Nanobody design against a streptococcal DUF1643 protein

The target was a DUF1643 domain-containing protein from Streptococcus: MLYYLKIENIVTYFLVIGMNPSTADEKEDNPTINKCISYAKSWGYGKVLMANLFTFRSTDPSILNYVSNPIGSDNDFYLQKSASEADLVIACWGNPGRLLNRDKEVISLISDLYCLKQNKNGTPHHPLYLPKETKPSPYIQ

The starting nanobody, numbered sequentially rather than by an antibody scheme, was: EVQLVESGGGLVQAGGSLRLSCVASGIDISDDYLAWYRQPPGNERDWVATIYTDETEYADSVKGRFTVSRDNAKNTLYLQMNSLEPEDTATYYCWDEDDDIWGQGTLVTVSS

This is the structural model for those sequences.
């Protein structure tokens, strides 16, 4: 798990749960990570932690259908631990998060989930291309 | 049947304009998060523009040249494309994220 923002003397942080890591996550110019940092600063959080429904790294989430063990053996433990330490947990895995019913599994592991926007089909929106003034809202099941 | 159908693509000279339409049927797109994407030949699909709650956002490569809009009475999403460049050549798709529905695409070819 990586902390993408750490401001000394601001101990509050939020956990962002996305779909899966991509090769872009290894670059300092990752637009998704930068958007999450911008929201954290706007909302007054000092730390940002990024986690995912699946641990298999791919730019194309559809490939996860063909991968052995795309979730990763320890991921449920790390999600639960990270969520218990976070002051806010944002679900943002999008429509792909329904793969293998993985979104439902993670929802059952973590209480008090929030999202940036809840889509009509019930999925939580990805951070990119949402308004700067977006505020977290409860993710309703 | 629920579907999104794009139209308005074609061949145009550099510097020209086109207006793409995306007509929705079987769903009401009035309050939905809607986007245009494009897929250049042999490349990945790239984000172009988004409209949500009357706010719009654009990829840097199209900003100032393209305008996304919608007409709720016609259940239609539009993309006005001005000052077209050969690099804009692609198949253009509309997407409704709220219902996770894509159109079939419309081809835009910009000749130099």
């Amino acid at each position: 798990m990586l902390y993408y923002l750490k401001i000394e003397n601001i101990v509050t942080y939020f956990l962002v749960i996305g779909m899966n890591p991509s090769t872009a996550d290894e670059k300092e110019d990752n637009p998704t990570i930068n958007k999450c940092i911008s929201y954290a600063k706007s909302w007054g959080y000092g730390k940002v932690l990024m986690a995912n429904l699946f641990t298999f790294r791919s730019t194309d989430p559809s490939i996860l259908n063909y991968v052995s063990n795309p979730i990763g053996s320890d991921n449920d433990f790390y999600l639960q631990k990270s969520a218990s330490e976070a002051d806010l947990v944002i679900a943002c895995w999008g429509n792909p998060g329904r793969l293998l019913n993985r979104d439902k599994e993670v929802i059952s592991l973590i209480s008090d989930l929030y999202c940036l926007k809840q889509n009509k089909n019930g999925t939580p929106h990805h951070p990119l291309y949402l308004p700067k003034e977006t505020k977290p809202s409860p993710y309703i099941q | 049947e629920v579907q999104l159908v794009e139209s308005g693509g074609g061949l145009v000279q550099a510097g020209g304009s086109l207006r793409l339409s995306c007509v929705a049927s079987g769903i009401d797109i009035s309050d939905d998060y809607l986007a245009w994407y494009r897929q250049p030949p042999g490349n990945e699909r790239d984000w172009v523009a988004t409209i949500y709650t009357d706010e719009t956002e654009y990829a840097d490569s199209v900003k100032g040249r393209f305008t996304v809009s919608r007409d709720n009475a016609k259940n239609t999403l539009y993309l006005q494309m001005n000052s077209l460049e050969p690099e804009d050549t692609a198949t253009y798709y509309c997407w409704d994220e709220d219902d996770d529905i894509w159109g079939q695409g419309t081809l835009v070819t910009v000749s130099s």

All structures, and all judgments of whether a change helped, hurt or preserved binding, were computed rather than measured.

The first variant made the substitution D100N in CDR3 of the starting design, the initial reference. Binder D100 lay against target N95, hydrogen-bonded to it, and formed a salt bridge with target R98. Predicted affinity fell sharply. The variant could not be placed reliably on the target. Asparagine keeps the size of aspartate without its charge, so the pairing with R98 probably mattered.

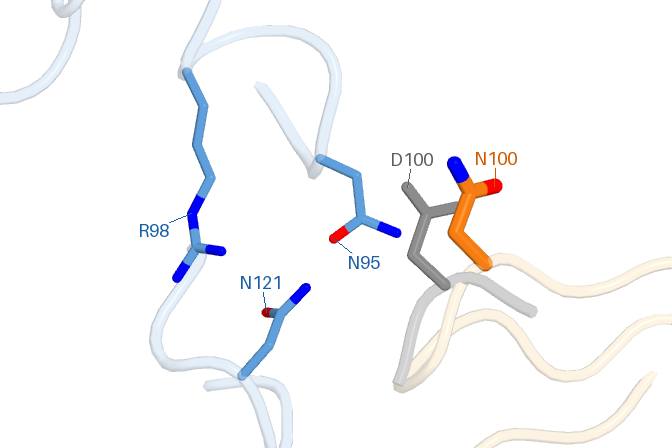
D100N is shown with target N95, R98 and N121, with the old side chain gray, the new one orange and target residues blue. Here and below, any dashes link polar atoms that lie close in one sampled model; the discussion ignores those that don't recur across predictions.

D32E lengthened an acidic CDR1 residue that rested against target K120 and made a salt bridge with it. The substitution was predicted to be strongly deleterious, and no dependable binding mode emerged. Since the charge was retained, the extra methylene may have put the carboxylate out of register with the lysine.

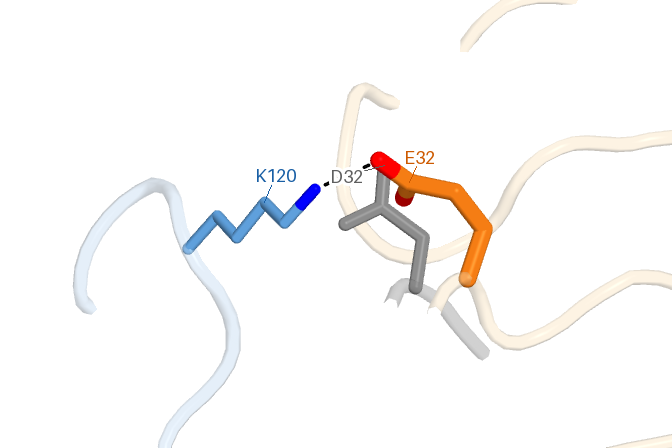
D32E is shown with target K120.

The next variant combined Y52E and E55R in CDR2 with D100Q. Binder Y52 had contacted target K117 and P131, E55 had touched P131, and D100 had engaged N95 and R98. By the model, this variant was much less likely to bind. Its position on the target was uncertain. Losing the aromatic ring, reversing a charge and removing the R98 salt bridge could each have contributed.

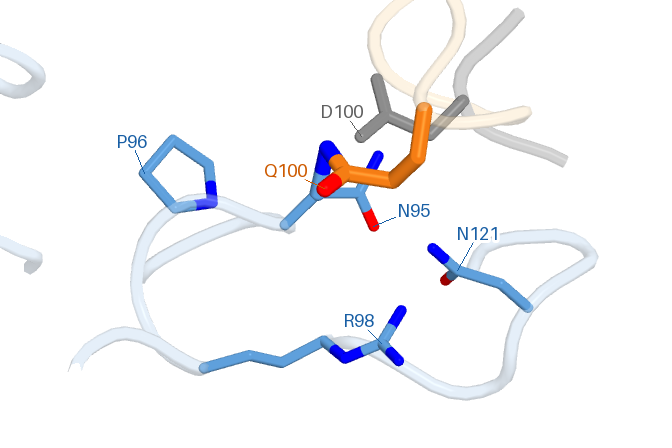
D100Q is shown with target N95, P96, R98 and N121.

D100E kept a negative charge on the residue that met target N95 and R98. The result was a predicted loss, though a smaller one than with asparagine. Again there was no trustworthy arrangement of the complex. Charge alone seemed insufficient here, with the short reach of aspartate also counting.

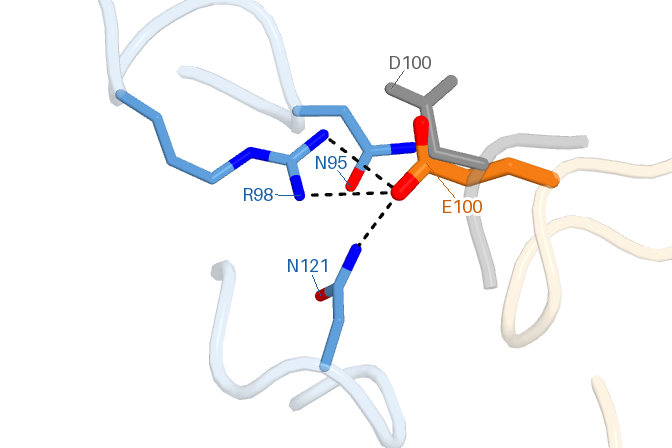
D100E is shown with target N95, R98 and N121.

D98V altered a well-connected CDR3 residue. Binder D98 formed a salt bridge with target K117, lay against N119 and K120, and hydrogen-bonded to the K120 backbone, while its own backbone bonded to N121. Predicted affinity dropped steeply, and the model settled on no convincing complex. Valine can neither pair with a lysine nor hydrogen-bond through its side chain, which likely made it a poor match for this polar loop.

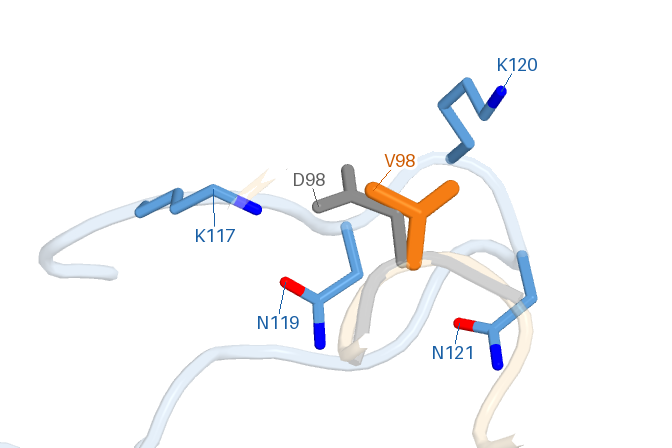
D98V, laid onto the reference pose, is shown with target K117, N119, K120 and N121.

D100L put a hydrophobic side chain in place of the aspartate facing target N95 and R98. This was predicted to be highly deleterious. The binding mode was unresolved, but leucine presumably offered little to an amide and a guanidinium group that had been paired with a carboxylate.

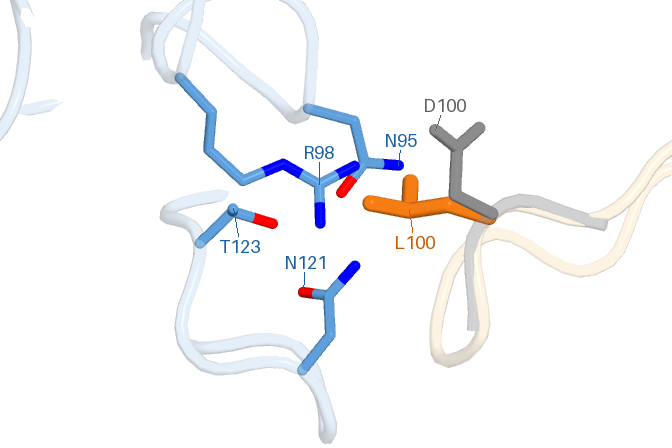
D100L, laid onto the reference pose, is shown with target N95, R98, N121 and T123.

T50W and D54G in CDR2 were tried together with W95F in CDR3. Binder T50 only grazed target Y129, D54 had no persistent contact, and binder W95 just brushed target N95. The combination gave a predicted gain and became the reference. W50 spread over target Y129, L130 and P131 and hydrogen-bonded to the Y129 backbone. G54 stayed clear of the target, F95 remained marginal, and binder E97 stopped packing against target N119. A large indole covering a mostly hydrophobic patch is the most visible explanation, but none of the three substitutions was tested alone.

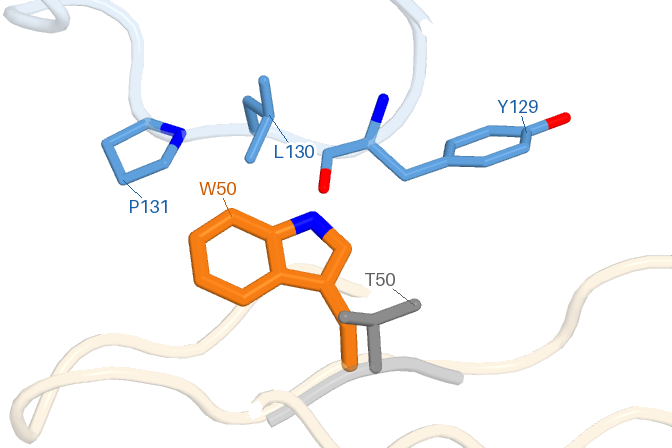
T50W is shown with target Y129, L130 and P131.

D100E was then made in this new reference, where the aspartate still bonded to target N95 and paired with R98. Predicted affinity fell a long way, with no reliable placement of the nanobody. The three recent substitutions had apparently not made the longer acid acceptable.

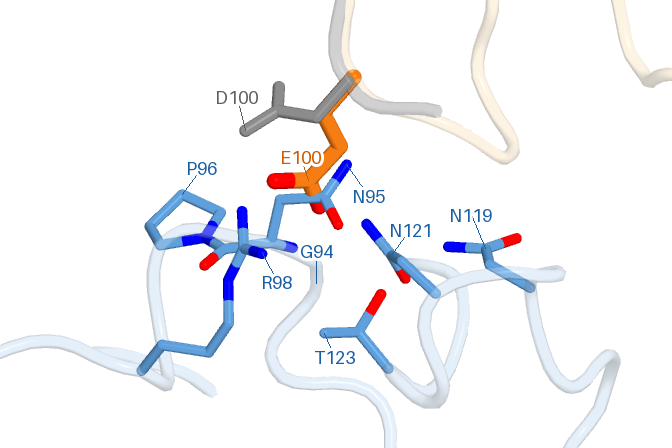
D100E, laid onto the reference pose, is shown with target G94, N95, P96, R98, N119, N121 and T123.

D98Y replaced the aspartate that paired with target K117 and held the loop from N119 to N121. The model found the variant far less likely to bind and could not position it with confidence. Tyrosine can hydrogen-bond, but it is bulky and uncharged. Together with the valine result, this suggested a need for a compact acid.

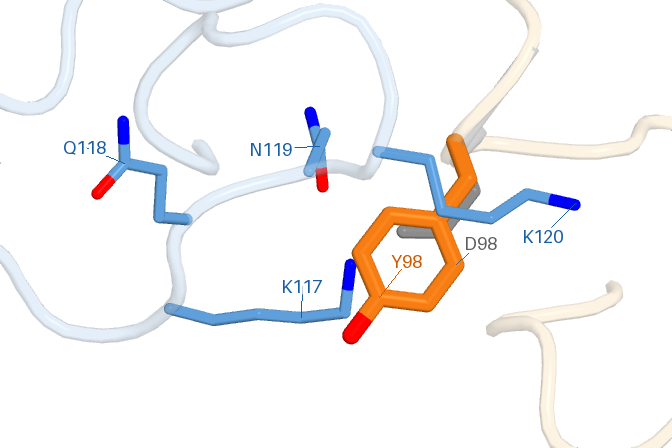
D98Y, laid onto the reference pose, is shown with target K117, Q118, N119 and K120.

T53D changed a CDR2 residue that had no lasting contact with the target. It was predicted to be beneficial and was carried into the reference. D53 made no lasting contact either, so the contacts did not explain the gain. Longer-range attraction to the lysine-rich site, or an effect on the shape of CDR2, was possible.

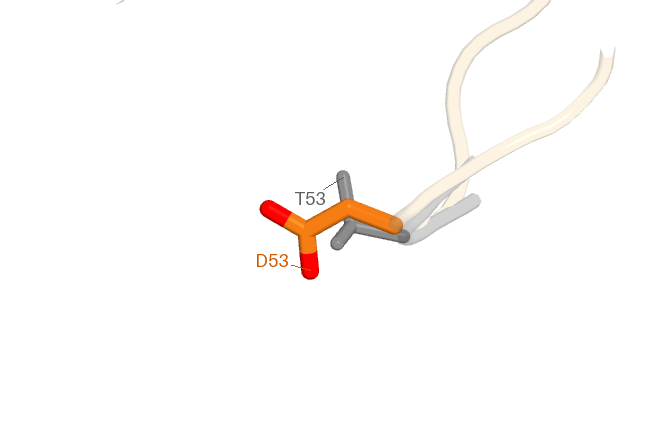
T53D is shown with no target residue close enough to be drawn.

D100S shortened and neutralized the binder side chain that engaged target N95 and R98. A large predicted loss followed, and the complex was poorly defined. Serine is small and polar but cannot form a salt bridge, which again pointed to a need for charge as well as fit.

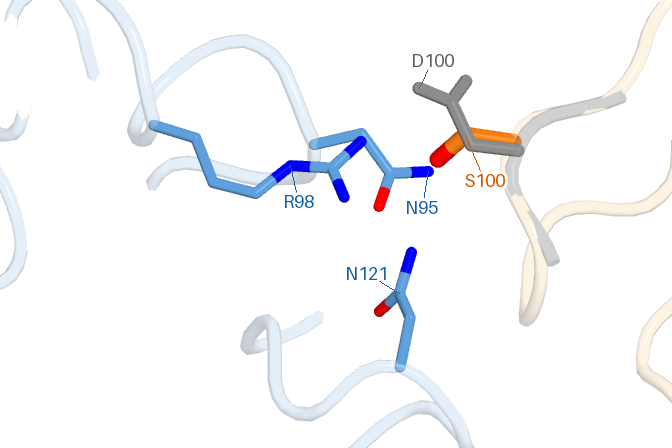
D100S, laid onto the reference pose, is shown with target N95, R98 and N121.

D99W exchanged a CDR3 aspartate, which in the reference formed a salt bridge with target K120, for a large aromatic residue. Predicted affinity rose, and this variant became the reference. W99 lay against target K120 and N121. Binder D98 gained a backbone-to-backbone hydrogen bond with K120, while binder D28 lost its backbone bond to that residue. The indole probably covered the aliphatic stem of the lysine, and binder D32 still supplied a counter-charge, which may explain why this salt bridge could be spared.

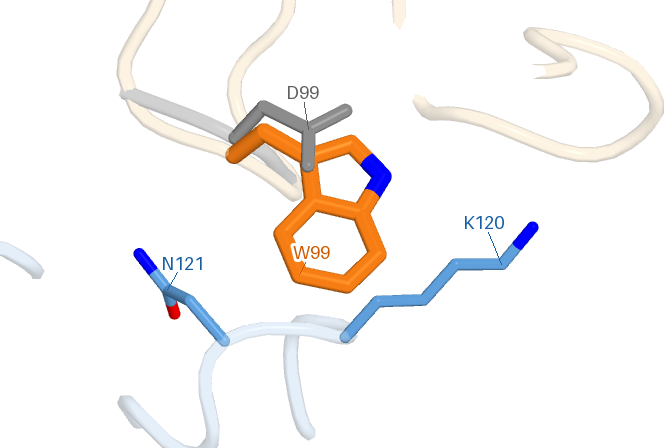
D99W is shown with target K120 and N121.

S30R, Y52S and D100R together touched all three CDRs. The backbone of binder S30 had hydrogen-bonded to target K120, Y52 had rested on K117 and P131, and D100 had contacted N95 and paired with R98. The set was predicted to be strongly deleterious and yielded no credible binding mode. Both arginines brought positive charge toward basic target residues, and serine removed an aromatic contact, but their separate effects were unknown.

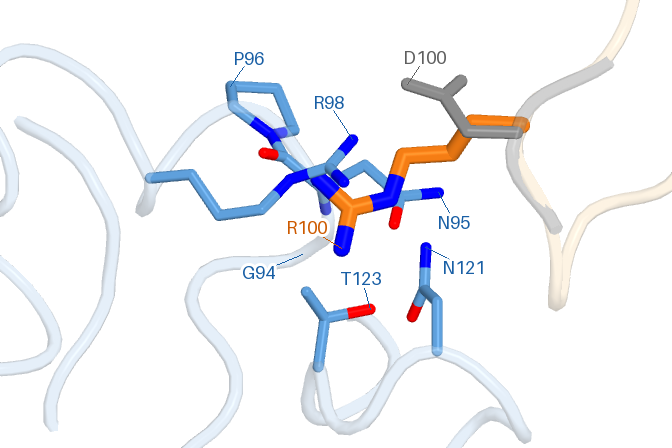
D100R, laid onto the reference pose, is shown with target G94, N95, P96, R98, N121 and T123.

Another variant joined Y52E and D100E with F95W, which restored the original tryptophan. In the reference, binder Y52 contacted target K117 and P131, F95 scarcely reached N95, and D100 met N95 and R98. By the model, binding became much less likely. The nanobody adopted a different pose, in which E52 had no stable contact and W95 lay against target H125 and Y129. Binder E100 hydrogen-bonded to target N119 and the H126 backbone and packed against H125 and H126. These new contacts apparently did not compensate for those given up, though no single substitution could be blamed.

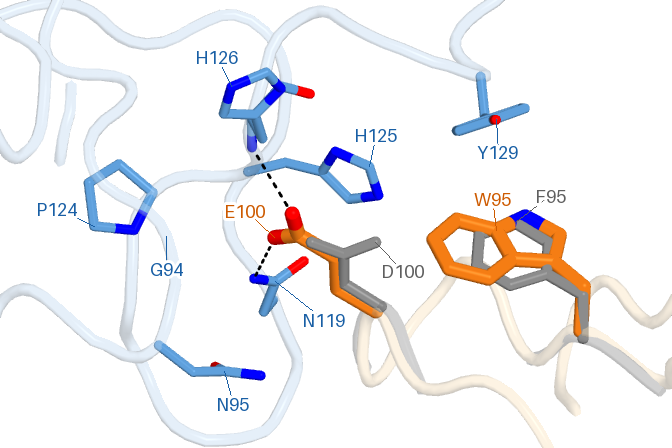
D100E and F95W, with the old binder laid onto the new pose, are shown with target G94, N95, N119, P124, H125, H126 and Y129.

D100E was also made alone in the same reference, replacing the aspartate that touched target N95 and paired with R98. Predicted affinity fell markedly. E100 again bonded to target N119 and the H126 backbone and lay against H125 and H126. Its own backbone bonded to target N95, while binder E97 lost its backbone bond there. The R98 salt bridge was absent, suggesting that glutamate, despite its charge, could not reproduce the geometry of aspartate.

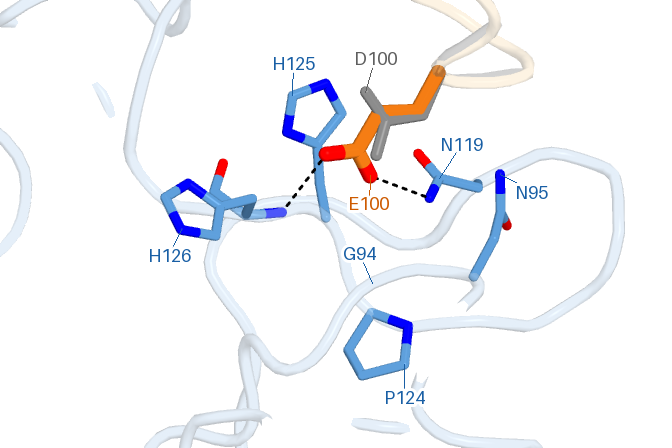
D100E, with the old binder laid onto the new pose, is shown with target G94, N95, N119, P124, H125 and H126.

The best design overall was the reference established by D99W, which also carried T50W, T53D, D54G and W95F. It had a confidently modelled interface and was predicted to be far more likely to bind than the starting nanobody. Its sequence was: EVQLVESGGGLVQAGGSLRLSCVASGIDISDDYLAWYRQPPGNERDWVAWIYDGETEYADSVKGRFTVSRDNAKNTLYLQMNSLEPEDTATYYCFDEDWDIWGQGTLVTVSS

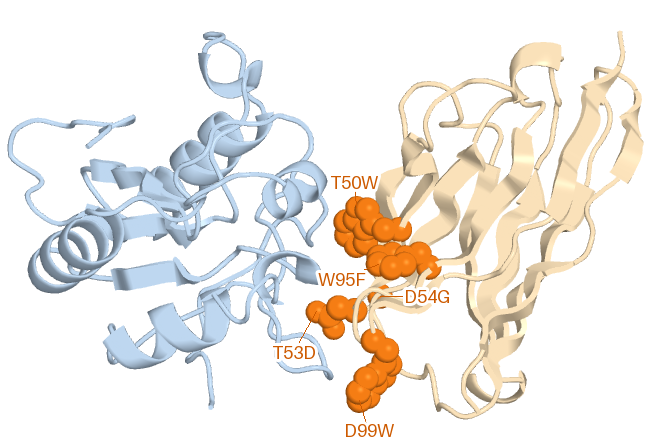
The final complex is shown with the target pale blue, the binder pale orange and side chains that differ from the start as orange spheres.

The predictions favored short acids facing the target's basic residues: binder D100 with R98, D98 with K117 and the loop from N119 to N121, and D32 with K120. They also favored aromatic coverage. Binder Y33, W47, W50 and Y52 together covered target K117, H125 and the stretch from Y129 to P131, while W99 covered K120 and N121. Of these aromatics, only W99 was tested by itself, and the benefit of W50 was inseparable from G54 and F95. Aspartate was also preferred at binder position 53, without a direct contact to explain it.

The clearest things to avoid, by the model, were glutamate at binder positions 32 and 100 and uncharged replacements at 98 and 100. Removing Y52 or adding arginines near this basic site also looked unfavorable, although those substitutions were only seen alongside changes at position 100.